User: Which surface of the target, a bacterial carrier domain-containing protein, does this nanobody cover?

Target: MEMTDASRKVLNIFESVTSNTGLTGEMKLKEIIQDSLSLMKIIVAIENEFNIFLDDIDFIALYNLDIQGFIHYAKIR

Starting nanobody: QVQLVESGGGVVQPGRSLRLSCAASGSTSNIIIMGWYRQAPGKQRELVASISVSDGDTNYADSVKGRFTISRDNSKNTMYLQMNSLKPEDTAVYYCYAFVKPFRGGILTRFTRYWGQGTQVTVSS

Expert: It covers a helix bearing Met40, Lys41, Val44 and Glu47, and the following loop and strand, from Phe53 toward Phe59. Nanobody numbering is sequential. All structures and binding changes here are computed, not measured.

User: Would Arg110Tyr with Phe111Leu, both in CDR3, mature affinity?

Expert: No, predicted affinity stays flat. Position 110 only grazes the target either way. Leu111 keeps phenylalanine's packing on target Met40 and Phe59, and trades a backbone hydrogen bond with Ile57 for packing there. The starting design remains the running best.

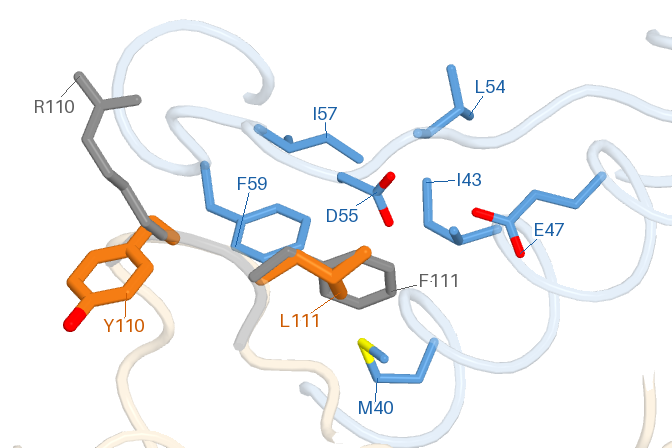
Phe111Leu and Arg110Tyr near target Met40, Ile57 and Phe59, with old side chains gray, new ones orange and target residues blue. In every panel, a dashed line is a polar contact in that particular model; a bond that most other predictions lack is treated as absent in the text.

User: With Phe111Tyr and Arg113Gly, would the nanobody hold on more firmly?

Expert: No, far less firmly in the model, which finds no reliable pose. Glycine cannot make the salt bridges from CDR3's Arg113 to target Glu47 and Asp55, a plausible cost, though tyrosine's added hydroxyl may contribute.

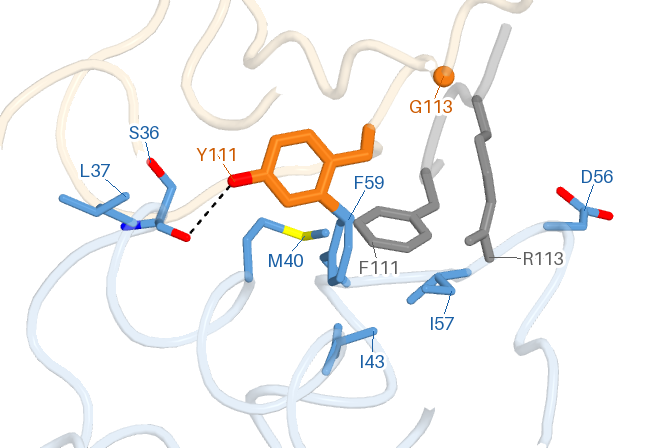
Phe111Tyr and Arg113Gly, with target Met40, Ile57 and Phe59.

User: Would binding suffer from Asp57Ser and Thr109Arg?

Expert: No, it is predicted to hold steady. In CDR2, Ser57 gives up a salt bridge to target Lys41. In CDR3, Arg109 keeps threonine's packing on target Ile60 and its backbone bond with Phe59, which needs no particular side chain.

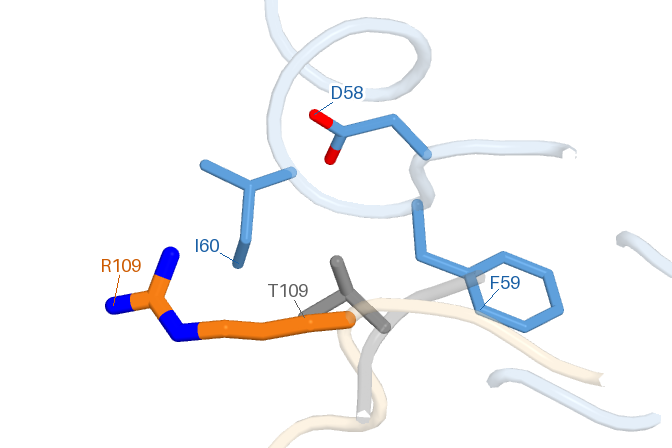
Thr109Arg beside target Phe59 and Ile60.

User: Do Ser54Arg and Phe99Lys count as affinity-maturing?

Expert: No, they erode predicted affinity, leaving the pose uncertain. CDR2's Ser54 only brushes target Leu37, but CDR3's Phe99 packs on Met40 and Val44, a greasy patch that probably suits a charge poorly.

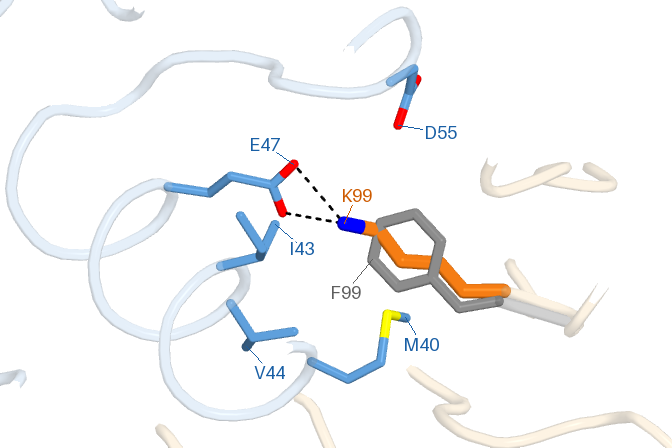
Phe99Lys near target Met40 and Val44.

User: Would Ser54Met with Arg113Tyr give a firmer hold?

Expert: No, the modelled hold is much weaker, with no dependable pose. Tyrosine lacks the charge that pairs with target Glu47 and Asp55, although the bulkier Met54 could also matter.

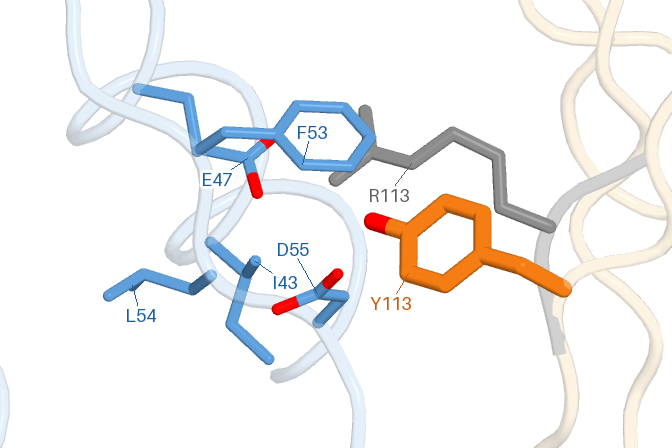
Arg113Tyr near target Glu47 and Asp55.

User: If Ile33Val and Thr109Val were made, would binding suffer?

Expert: Yes, predicted binding suffers, and no convincing pose emerges. Shortening CDR1's Ile33 may loosen its packing on target Met40 and Val44, while Val109 removes a hydroxyl near Ile60.

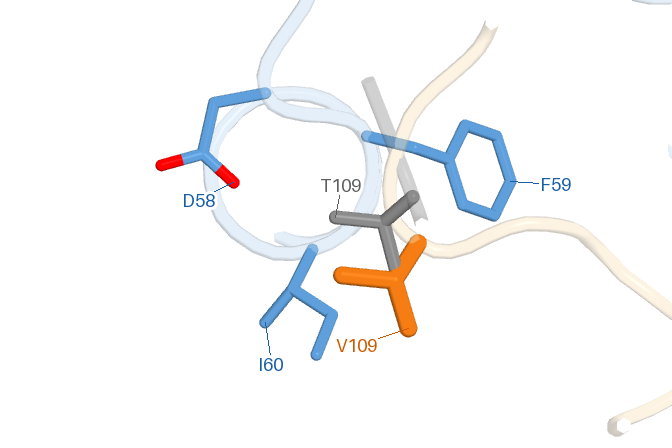
Thr109Val beside target Phe59 and Ile60.

User: Would Asn59Tyr with Gly106Lys mature affinity?

Expert: No, computed affinity falls, and the placement is unsure. CDR2's Asn59 lightly touches target Val44, Ala45 and Asn48, and CDR3's Gly106 has no lasting contact, so the contacts leave this unexplained.

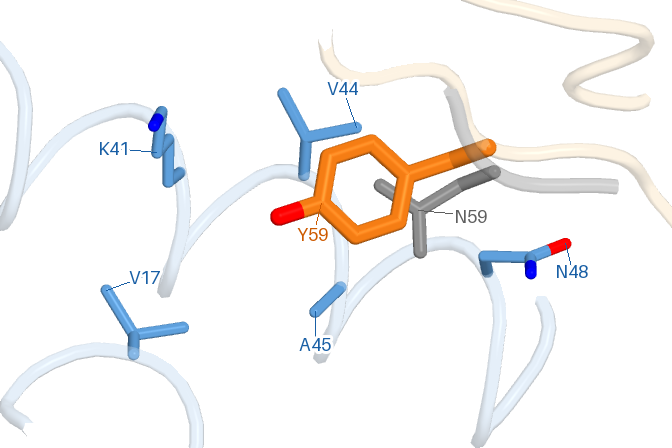
Asn59Tyr near target Val44, Ala45 and Asn48.

User: Would the nanobody grip more firmly with Phe99Trp and Arg113Lys?

Expert: Yes, more firmly by prediction, and this becomes the running best. Tryptophan's larger ring leaves target Val44 but keeps Met40 and reaches Leu54 through Ile57. Lys113 keeps the Glu47 salt bridge and trades the one to Asp55 for hydrogen bonds with the backbone of target Leu54 and Asp55. Nanobody Tyr60 and Ala61 gain backbone bonds to target Asn48. Either substitution could be responsible.

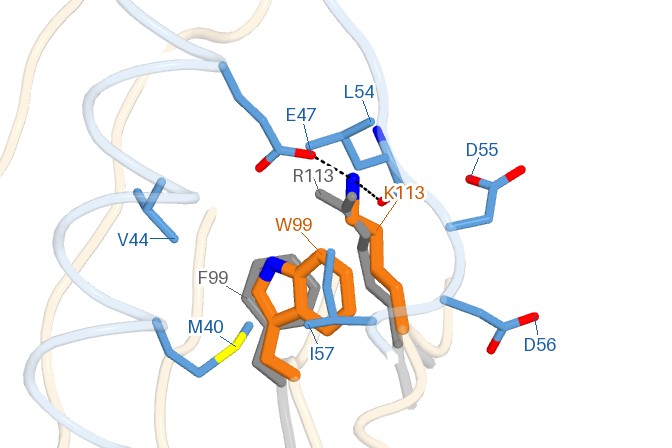
Phe99Trp and Arg113Lys among target Met40, Glu47, Leu54, Asp55 and Ile57.

User: Would Tyr97Phe with Phe111Leu hurt binding?

Expert: Yes, severely in the model, with no trustworthy pose. CDR3's Tyr97 only skims target Val44, while Phe111 now packs on Ser36, Met40 and Phe59. Leucine was tolerated earlier, so the changed surroundings or the lost hydroxyl may matter.

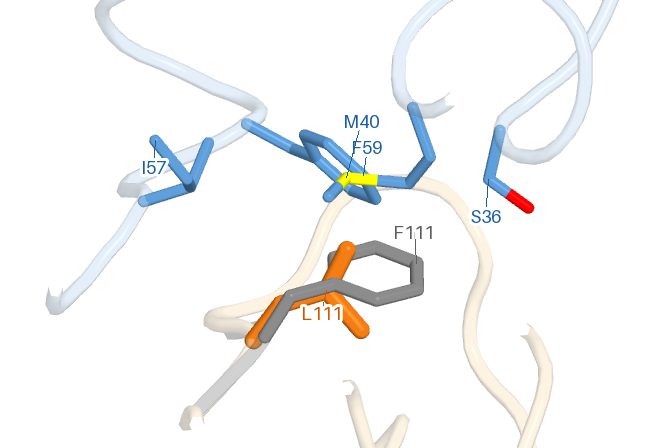
Phe111Leu near target Ser36, Met40 and Phe59.

User: Are Ile33Leu and Asp55Asn maturing substitutions?

Expert: No, predicted affinity drops sharply, and the pose is unresolved. Leucine reshapes a side chain resting on target Met40 and Val44, and neutralizing CDR2's Asp55 rules out its salt bridge to target Lys41. Either could cost.

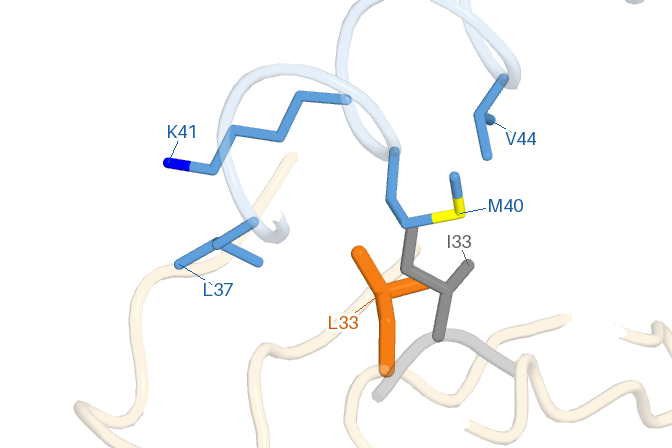
Ile33Leu near target Met40, Lys41 and Val44.

User: Would Ser50Asp with Thr109Ile tighten the hold?

Expert: No, the computed hold loosens despite added contacts. Ile109 packs on target Phe59 and Ile60 and bonds to Phe59's backbone, where threonine now only grazes. CDR2's Asp50 presses on target Val44, which serine merely brushes, and a charge against that hydrophobic residue may outweigh the gains.

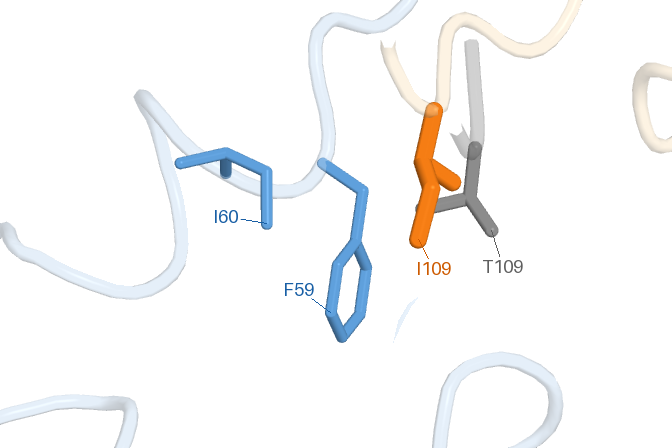
Thr109Ile beside target Phe59 and Ile60.

User: Would binding suffer with Ser52Asn and Phe111Leu?

Expert: Yes, the predicted loss is large. Position 52, in CDR2, stays marginal, while Leu111 packs on target Met40 and Ile57 but loses Ser36 and Phe59. Nanobody Asp57 also loses its salt bridge to target Lys41, suggesting a wider shift.

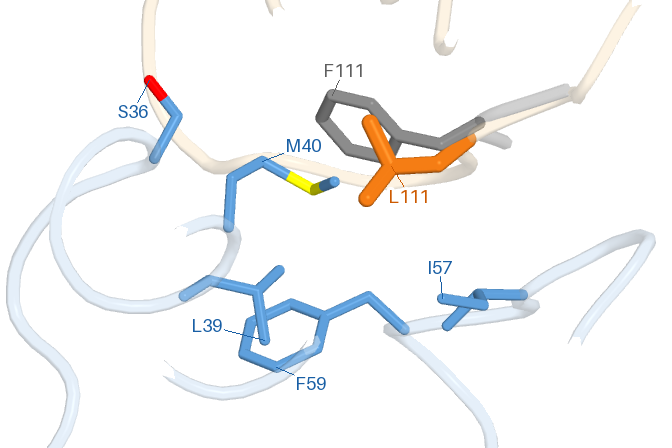
Phe111Leu among target Ser36, Met40, Ile57 and Phe59.

User: Would Phe111Val with Lys113Asp mature affinity?

Expert: No, modelled affinity erodes badly, without a credible pose. Valine offers target Met40 and Phe59 less surface, and Asp113 probably repels the acidic Glu47 that lysine pairs with.

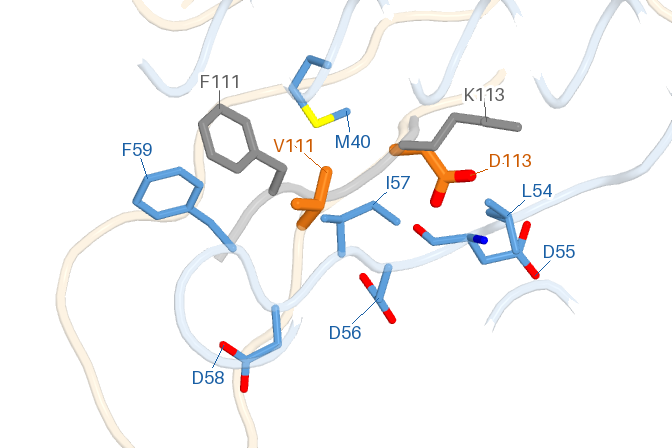
Phe111Val and Lys113Asp laid onto the earlier pose, near target Met40, Asp55 and Phe59.

User: Would Phe111Leu with Thr112Lys hold more firmly?

Expert: No, less firmly, the prediction says. Like threonine, CDR3's Lys112 only brushes target Asp55 and Asp56. Leu111 loses target Ser36, and Trp99 loses Asp56. New contacts, including a salt bridge from Arg110 to target Asp56, apparently fail to compensate.

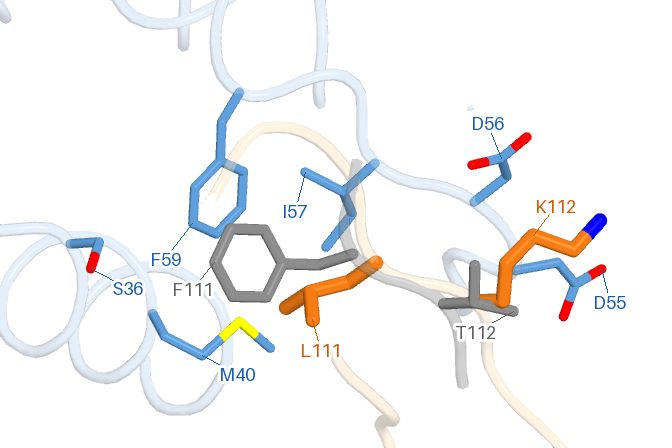
Phe111Leu and Thr112Lys near target Ser36, Met40, Asp55 and Asp56.

User: If Val53Thr and Pro102Arg were made, would binding suffer?

Expert: No, predicted binding improves greatly, making this the running best. Neither position, in CDR2 and CDR3 respectively, steadily touches the target before or after, so the effect may come through loop shape. Nanobody Ile32 gains packing on target Leu37, Leu108 on Phe59, and Asn59 hydrogen-bonds to Asn48, while the Ile33 contact with Met40 and the Ala61 bond to Asn48 disappear.

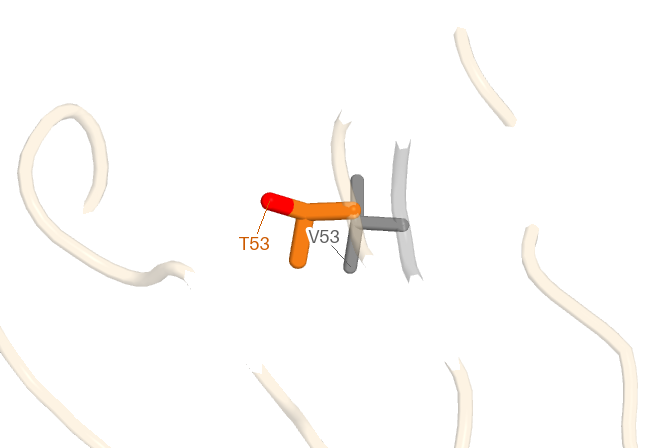
Val53Thr, with no target residue close enough to draw.

User: Would Leu108Arg with Phe111Asp be affinity-maturing?

Expert: No, computed affinity falls steeply. CDR3's Arg108 still packs on target Phe59 and adds a hydrogen bond to Ser36. Asp111 loses packing on Ser36 and Ile57 and puts a charge against Met40 and Phe59, which is probably costly.

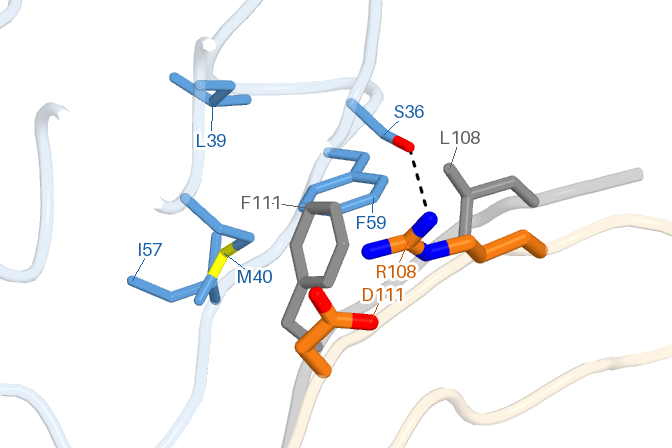
Phe111Asp and Leu108Arg near target Ser36, Met40 and Phe59.

User: Would Leu108Pro with Lys113Arg give a firmer grip?

Expert: No, the predicted grip is far weaker. Arg113 keeps lysine's contacts and adds a salt bridge to target Asp55. Suspicion therefore falls on Pro108, which loses the packing on target Phe59 and may distort the loop, though this step cannot separate the two.

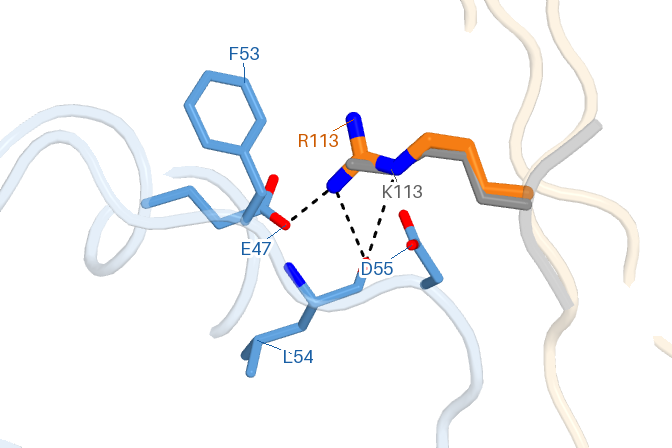
Lys113Arg near target Glu47, Leu54 and Asp55.

User: Which design comes out best?

Expert: The one carrying Val53Thr, Phe99Trp, Pro102Arg and Arg113Lys. It is predicted to bind far better than the start, with a confidently modelled interface.

Final nanobody: QVQLVESGGGVVQPGRSLRLSCAASGSTSNIIIMGWYRQAPGKQRELVASISTSDGDTNYADSVKGRFTISRDNSKNTMYLQMNSLKPEDTAVYYCYAWVKRFRGGILTRFTKYWGQGTQVTVSS

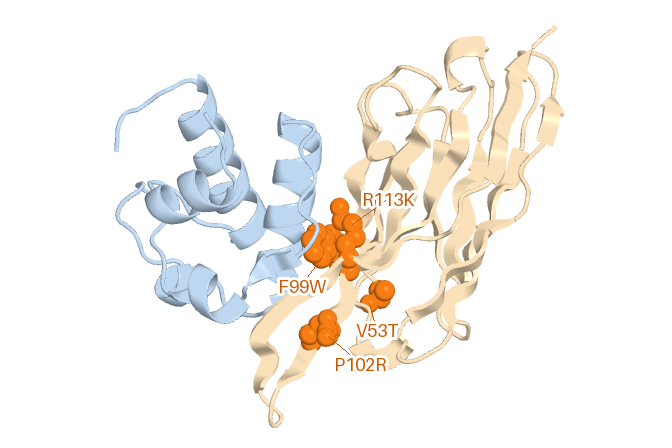
The final complex, target pale blue and nanobody pale orange, with side chains that differ from the start as orange spheres.

User: What does this target want from a binder?

Expert: The predictions favor hydrophobic cover of target Met40, Val44, Ile57 and Phe59, supplied by nanobody Trp99, Phe111, Leu108, Ile32 and Ile33. Around that core they favor a positive residue at 113 facing target Glu47, aspartates at 55 and 57 facing Lys41 (the second looks dispensable), and CDR3 backbone bonds to target Asp55, Ile57 and Phe59. Loop positions away from the interface, such as 53 and 102, can matter too.

They disfavor charges against the hydrophobic patch, loss of the positive charge at 113, proline at 108 and, usually, replacing Phe111. Because the substitutions come in pairs, each single-position lesson remains an inference.